Researcher: The target is the HicB-like antitoxin of toxin-antitoxin system domain-containing protein from Eubacteriales.

Target sequence: MPITYPACFFKEENGYSVIFSDLNDLSTCDETFKGAMQMATDCLAGYLYWAKWDGEDIPLPSKQEKIDPDAIAKRIGFEPGPSLIIPITVDVDDYANIYFKSQLNQ

Starting minibinder: MEEEYREFARELKKALEEGDREKAAELLKDFIKKRSHLFKSPRSQGRFLADVSKEIGVPVIFLDYIFNKHLER

Modeller: Every structure and every effect on binding here is a computed prediction, not a measurement.

Researcher: Can I order the binder with Phe62→Ile without worrying about losing binding?

Modeller: No, predicted binding drops sharply. Phe62, in binder helix 4, rests against target Trp50, and with isoleucine the binder cannot be placed reliably. The aromatic ring may be needed against that tryptophan. The starting design stays as the parent, the best design so far.

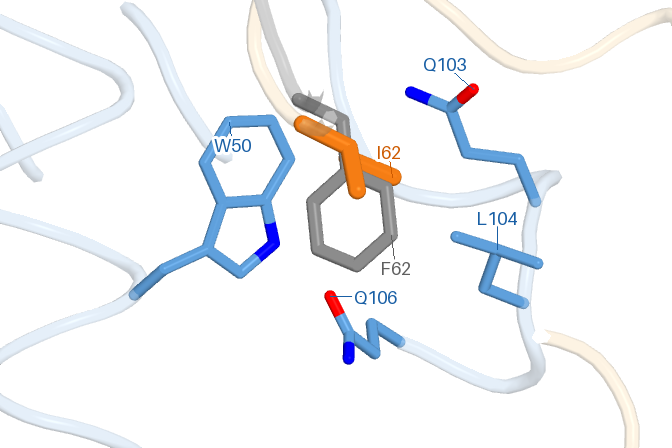
Phe62→Ile is overlaid on the parent's pose near target Trp50, with the old side chain gray, the new one orange and target residues blue. Dashes in these pictures mark polar contacts in a single prediction; only those that persist from model to model count as bonds in the text.

Researcher: Would Arg43→Tyr make the binder better?

Modeller: Probably, yes, by a large predicted margin. In binder helix 3, tyrosine keeps arginine's hydrogen bonds to target Glu12 and Asn14 and its packing against Glu12, Cys29 and Asp30, while spreading onto Asn14, Gly15, Tyr16 and Glu31. The ring seems to cover this surface better. Binder Arg47 also gains contact with target Cys29 and a salt bridge to Glu31. This mutant becomes the parent.

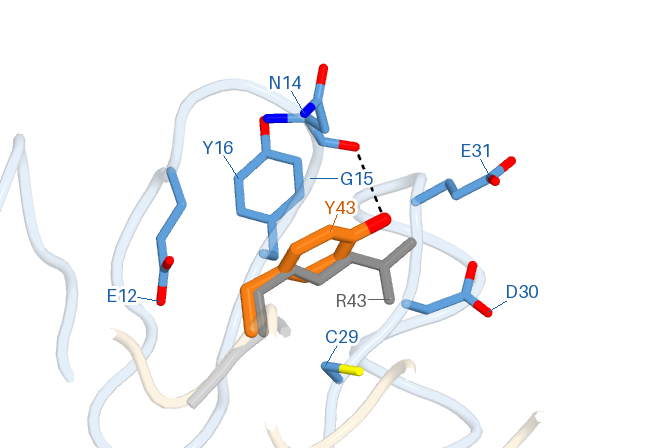
Arg43→Tyr is shown among target Glu12, Asn14, Gly15, Tyr16, Cys29, Asp30 and Glu31.

Researcher: Does Phe62→Glu with Asp64→His strengthen or weaken the complex?

Modeller: It is predicted to weaken it. Glu62 still touches target Trp50, and His64, also in binder helix 4, keeps the hydrogen bond to target Thr28 while adding one to Ser27's backbone. A carboxylate is plausibly a poor partner for tryptophan's ring, but either mutation could be responsible.

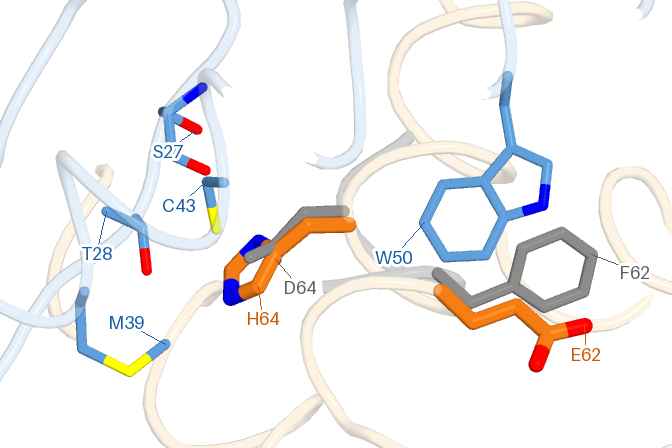
Phe62→Glu and Asp64→His are shown with target Ser27, Thr28, Cys43 and Trp50.

Researcher: Which bin does Arg47→Lys go in: stronger binder, weaker binder or no change?

Modeller: No change is predicted, so the parent stays. Lysine at this helix 3 position loses the salt bridge to target Glu31 and only grazes Cys29, which suggests that arginine's contacts contribute little.

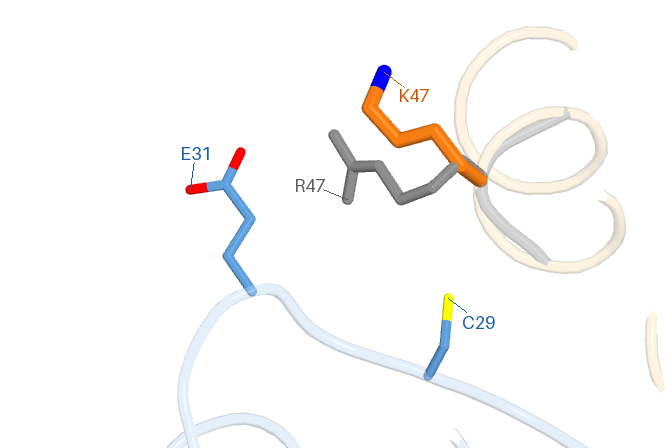
Arg47→Lys is shown beside target Cys29 and Glu31.

Researcher: Can I order Phe62→Trp with Tyr65→Phe without risking binding?

Modeller: No, binding is expected to fall steeply. Trp62 still meets target Trp50. Further along binder helix 4, Phe65 stays against target Tyr47 and Trp50 but leaves Ala51 and, lacking the hydroxyl, loses the hydrogen bonds to Asp54 and Trp50's backbone. Binder Ile61 also loses target Trp50. The bulkier ring, the missing hydroxyl or both could be the cause.

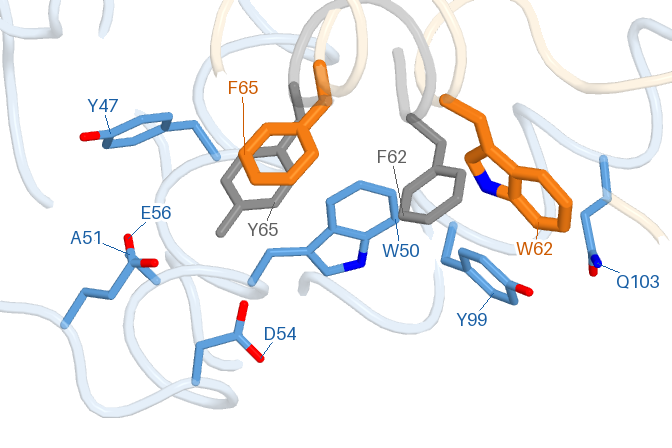
Phe62→Trp and Tyr65→Phe are shown with target Tyr47, Trp50, Ala51 and Asp54.

Researcher: Would Pro59→Ala improve the binder?

Modeller: Probably not; the prediction looks unchanged. Proline in this binder loop only brushes target Gln103, and alanine does the same, so there seems to be little to gain or lose.

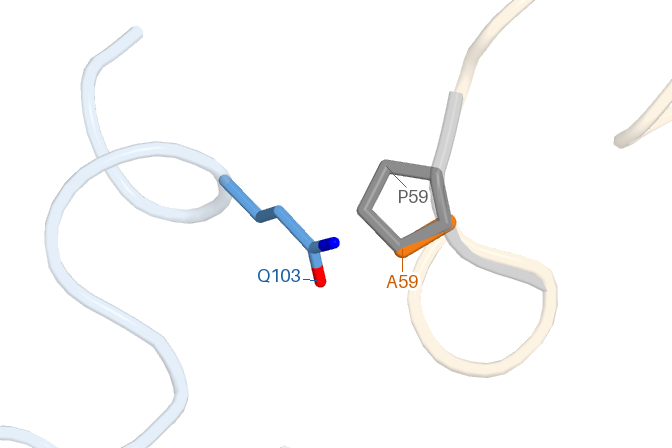
Pro59→Ala is shown near target Gln103.

Researcher: Does Lys69→Leu strengthen or weaken the complex?

Modeller: Neither, as modelled. In the parent, this loop lysine makes only glancing contact with target Tyr47 and Glu56, and leucine finds no lasting partner. Binder Arg21 and His70 gain packing against target Asp54 and Asn24 respectively, with no net benefit.

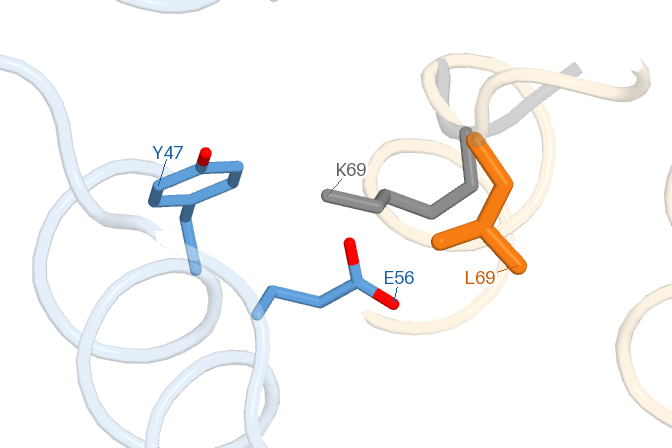
Lys69→Leu is shown near target Tyr47 and Glu56.

Researcher: How would you sort Pro42→Val with Phe62→Leu: stronger, weaker or no change?

Modeller: A much weaker binder, by prediction. In binder helix 3, Val42 keeps proline's contacts with target Ser17 and Ile19 but trades Phe78 for Ile76. Binder Leu62 still touches target Trp50, while binder Tyr43 and Asn68 lose hydrogen bonds to the target. Removing the ring at 62 is a suspect, given the isoleucine result, but valine may contribute.

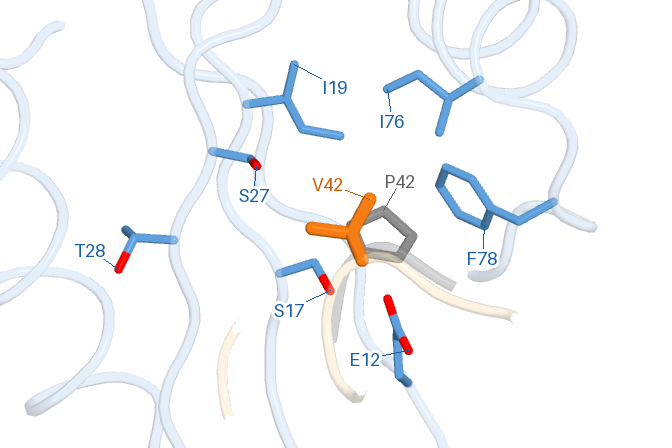
Pro42→Val is shown with target Ser17, Ile19, Ile76 and Phe78.

Researcher: Can I order Asn68→Ala without losing binding?

Modeller: Yes, binding is predicted to improve. Alanine in binder helix 4 gives up asparagine's hydrogen bonds to the backbone of target Leu23 and Asn24, but keeps its own backbone bond to Asn24 and the packing against Leu26. Perhaps a helix-favoring residue with just a methyl suits that leucine and avoids the cost of burying an amide. This mutant is the new parent.

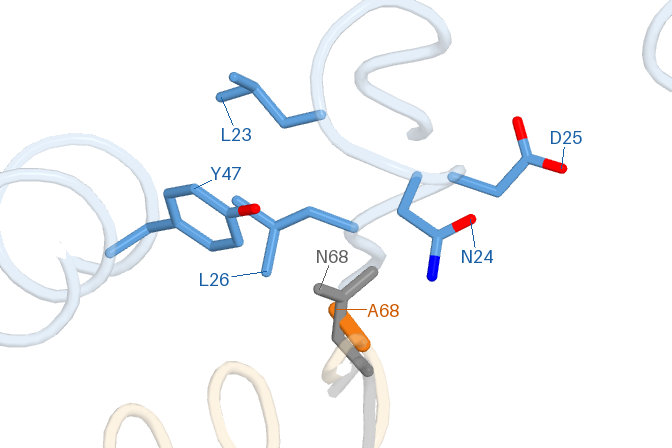
Asn68→Ala is shown with target Leu23, Asn24 and Leu26.

Researcher: Would Arg73→Asn make the binder better?

Modeller: Probably not; predicted binding looks the same. This is the binder's C-terminal residue, and neither the parent's arginine nor asparagine holds a consistent contact with the target.

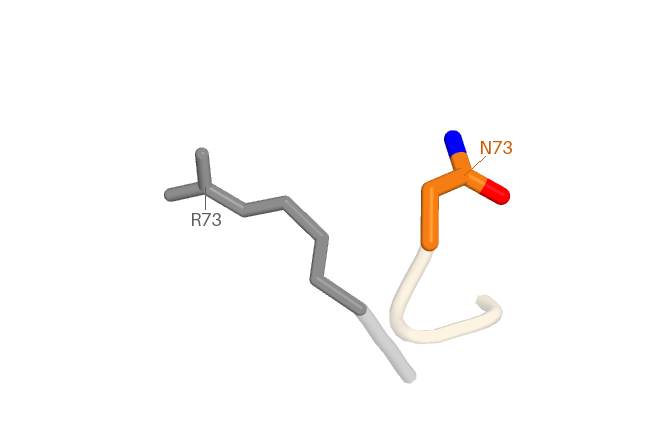
Arg73→Asn is shown with no target residue close enough to draw.

Researcher: Does Gly46→Ala strengthen or weaken the complex?

Modeller: It weakens it in the prediction. Glycine in binder helix 3 hardly reaches target Cys29, whereas alanine presses against Thr28 and Cys29. Meanwhile, binder Asp64 loses its hydrogen bond and packing with target Thr28. The added methyl appears to displace a more useful interaction.

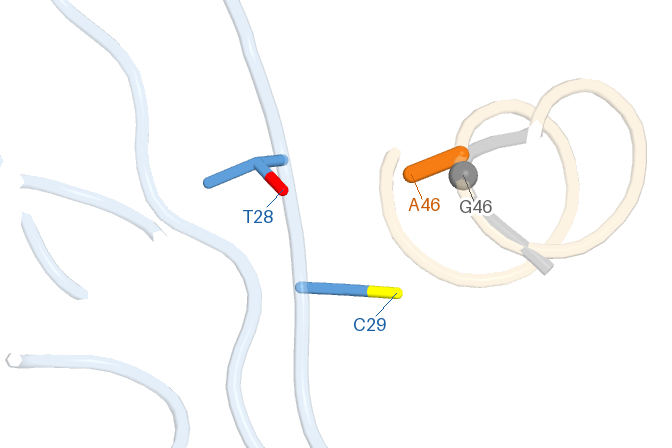
Gly46→Ala is shown beside target Thr28 and Cys29.

Researcher: Where does Ile61→Ala belong: stronger, weaker or no change?

Modeller: No change, as computed. Alanine in binder helix 4 keeps contact with target Cys43 and Trp50 but loses Asp42, while binder Val60 picks up target Met39. That may compensate, or isoleucine's bulk may be unnecessary. The parent keeps Ile61.

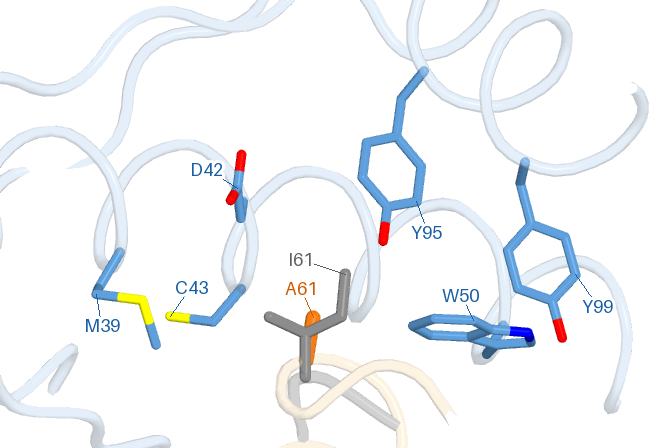
Ile61→Ala is shown with target Met39, Asp42, Cys43 and Trp50.

Researcher: Can I order Ala68→Glu without worrying about binding?

Modeller: No, binding is expected to drop. Glutamate keeps alanine's contacts with target Asn24 and Leu26, and adds packing and a side-chain hydrogen bond to Asn24. Those gains don't explain the result. Partly burying a charge may cost more than they return, and binder Arg21 also stops packing against target Asp54.

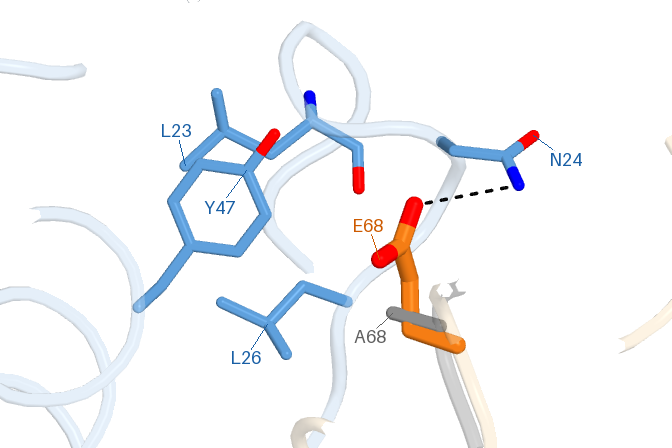
Ala68→Glu is shown with target Leu23, Asn24, Leu26 and Tyr47.

Researcher: Would Ala68→Gly make the binder better?

Modeller: Probably not; the prediction looks worse. Glycine keeps the backbone hydrogen bond to target Asn24 but has no methyl to lay against Leu26, and it may loosen the helix. Binder Tyr65 also loses its bond to target Trp50's backbone. Alanine seems to offer just enough side chain here.

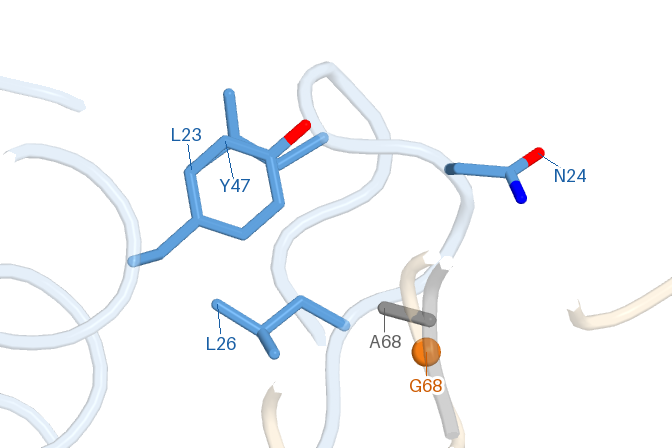
Ala68→Gly is shown with target Leu23, Asn24, Leu26 and Tyr47.

Researcher: Does Tyr43→Ile with Arg47→Lys strengthen or weaken the complex?

Modeller: The modelled complex is weaker. Isoleucine touches target Glu12, Gly15, Tyr16 and Cys29, but loses tyrosine's hydrogen bonds to Glu12 and Asn14 and its packing against Asn14 and Asp30. Lysine lets go of target Cys29 and Glu31. Since Arg47→Lys alone is neutral in an earlier parent, losing the tyrosine is the likelier cause.

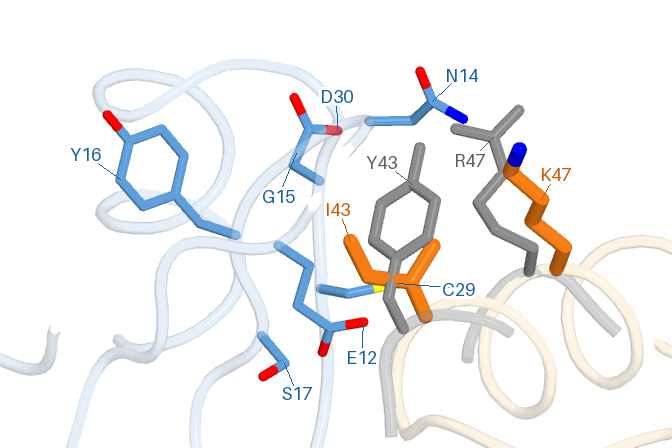
Tyr43→Ile and Arg47→Lys are shown with target Glu12, Asn14, Gly15, Tyr16, Cys29 and Asp30.

Researcher: Which bin takes Tyr65→Val: stronger, weaker or no change?

Modeller: No change is predicted, and the parent keeps tyrosine. Valine still sits against target Tyr47 and Trp50 and trades Ala51 for Phe100, without the hydrogen bonds to Trp50 and Asp54. Binder Arg21 leaves its salt bridge with target Asp54 for contacts with Trp50 and Gln103, and binder Val58 meets target Tyr99. These rearrangements may offset the losses.

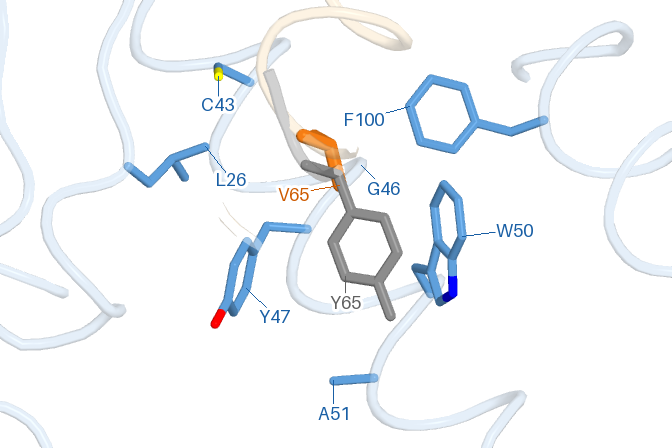
Tyr65→Val is shown with target Tyr47, Trp50, Ala51 and Phe100.

Researcher: Can I order Pro59→Met with Phe62→Thr and expect to keep binding?

Modeller: No, a large loss is predicted. Methionine reaches from the binder loop onto target Tyr99, Phe100 and Gln103, where proline only skims Tyr99, but threonine scarcely meets target Trp50. This fits a need for phenylalanine at 62, although the pair leaves methionine's own effect unknown.

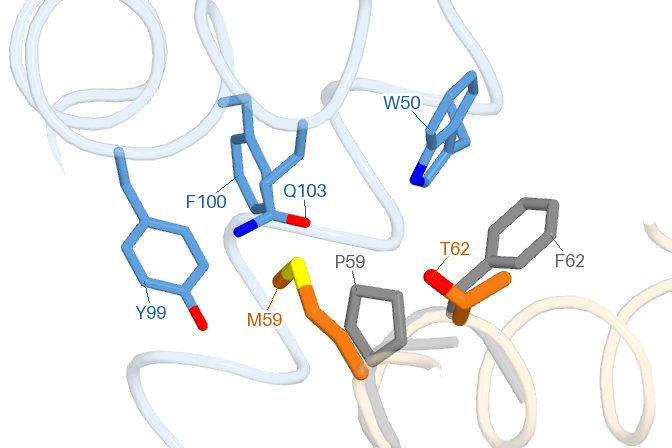
Pro59→Met and Phe62→Thr are shown with target Trp50, Tyr99, Phe100 and Gln103.

Researcher: Would Ser41→Thr with Ala50→Lys make the binder better?

Modeller: Probably, yes; predicted binding improves. Threonine, in the loop before binder helix 3, keeps serine's hydrogen bond to target Glu12 and adds packing against it. Within that helix, alanine has no stable target contact, whereas lysine lies against target Cys29, bonds to its backbone and forms a salt bridge with Asp30. Either mutation could supply the gain, and both are carried forward.

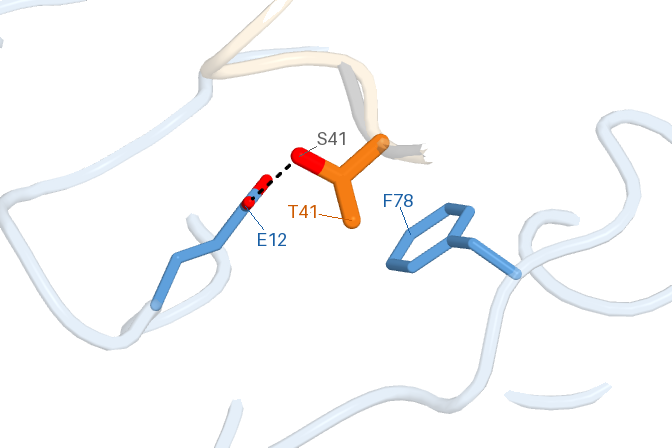
Ser41→Thr is shown with target Glu12 and Phe78.

Researcher: Which design is best overall?

Modeller: That last mutant, which combines Ser41→Thr, Arg43→Tyr, Ala50→Lys and Asn68→Ala. It is predicted to bind far better than the start, with a confidently modelled interface.

Final sequence: MEEEYREFARELKKALEEGDREKAAELLKDFIKKRSHLFKTPYSQGRFLKDVSKEIGVPVIFLDYIFAKHLER

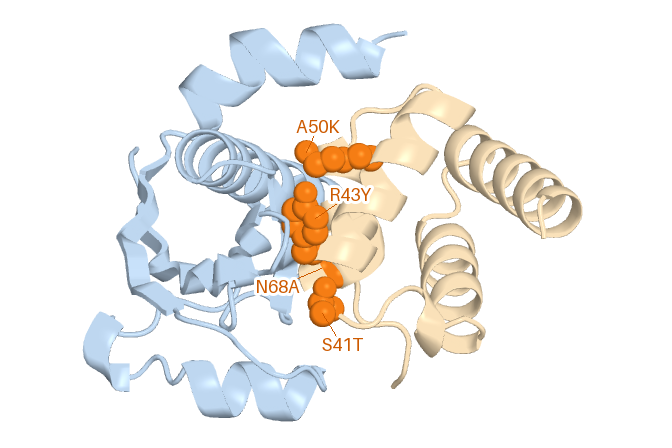
The whole final complex is shown with the target pale blue, the binder pale orange and the side chains that differ from the start as orange spheres.

Researcher: So what does this target want from a binder?

Modeller: On binder helix 4, the predictions favor phenylalanine at 62 against target Trp50. Every mutant replacing it fares worse, although only isoleucine is tested alone. At binder position 68 they favor alanine against target Leu26, ahead of asparagine, glutamate or glycine.

Around binder helix 3, they favor tyrosine at 43, spanning target Glu12, Asn14, Gly15, Cys29 and Asp30, and glycine at 46, apparently leaving room for binder Asp64 to bond with target Thr28. Binder Thr41 and Lys50 help as a pair, offering a hydroxyl to target Glu12 and a positive charge to target Asp30.

Binder positions 47, 59, 61, 65, 69 and 73 each tolerate the substitution tried alone there. The predictions argue against losing the rings at 43 and 62, filling the space at 46 or putting an acidic side chain at 68, even when the mutant gains contacts.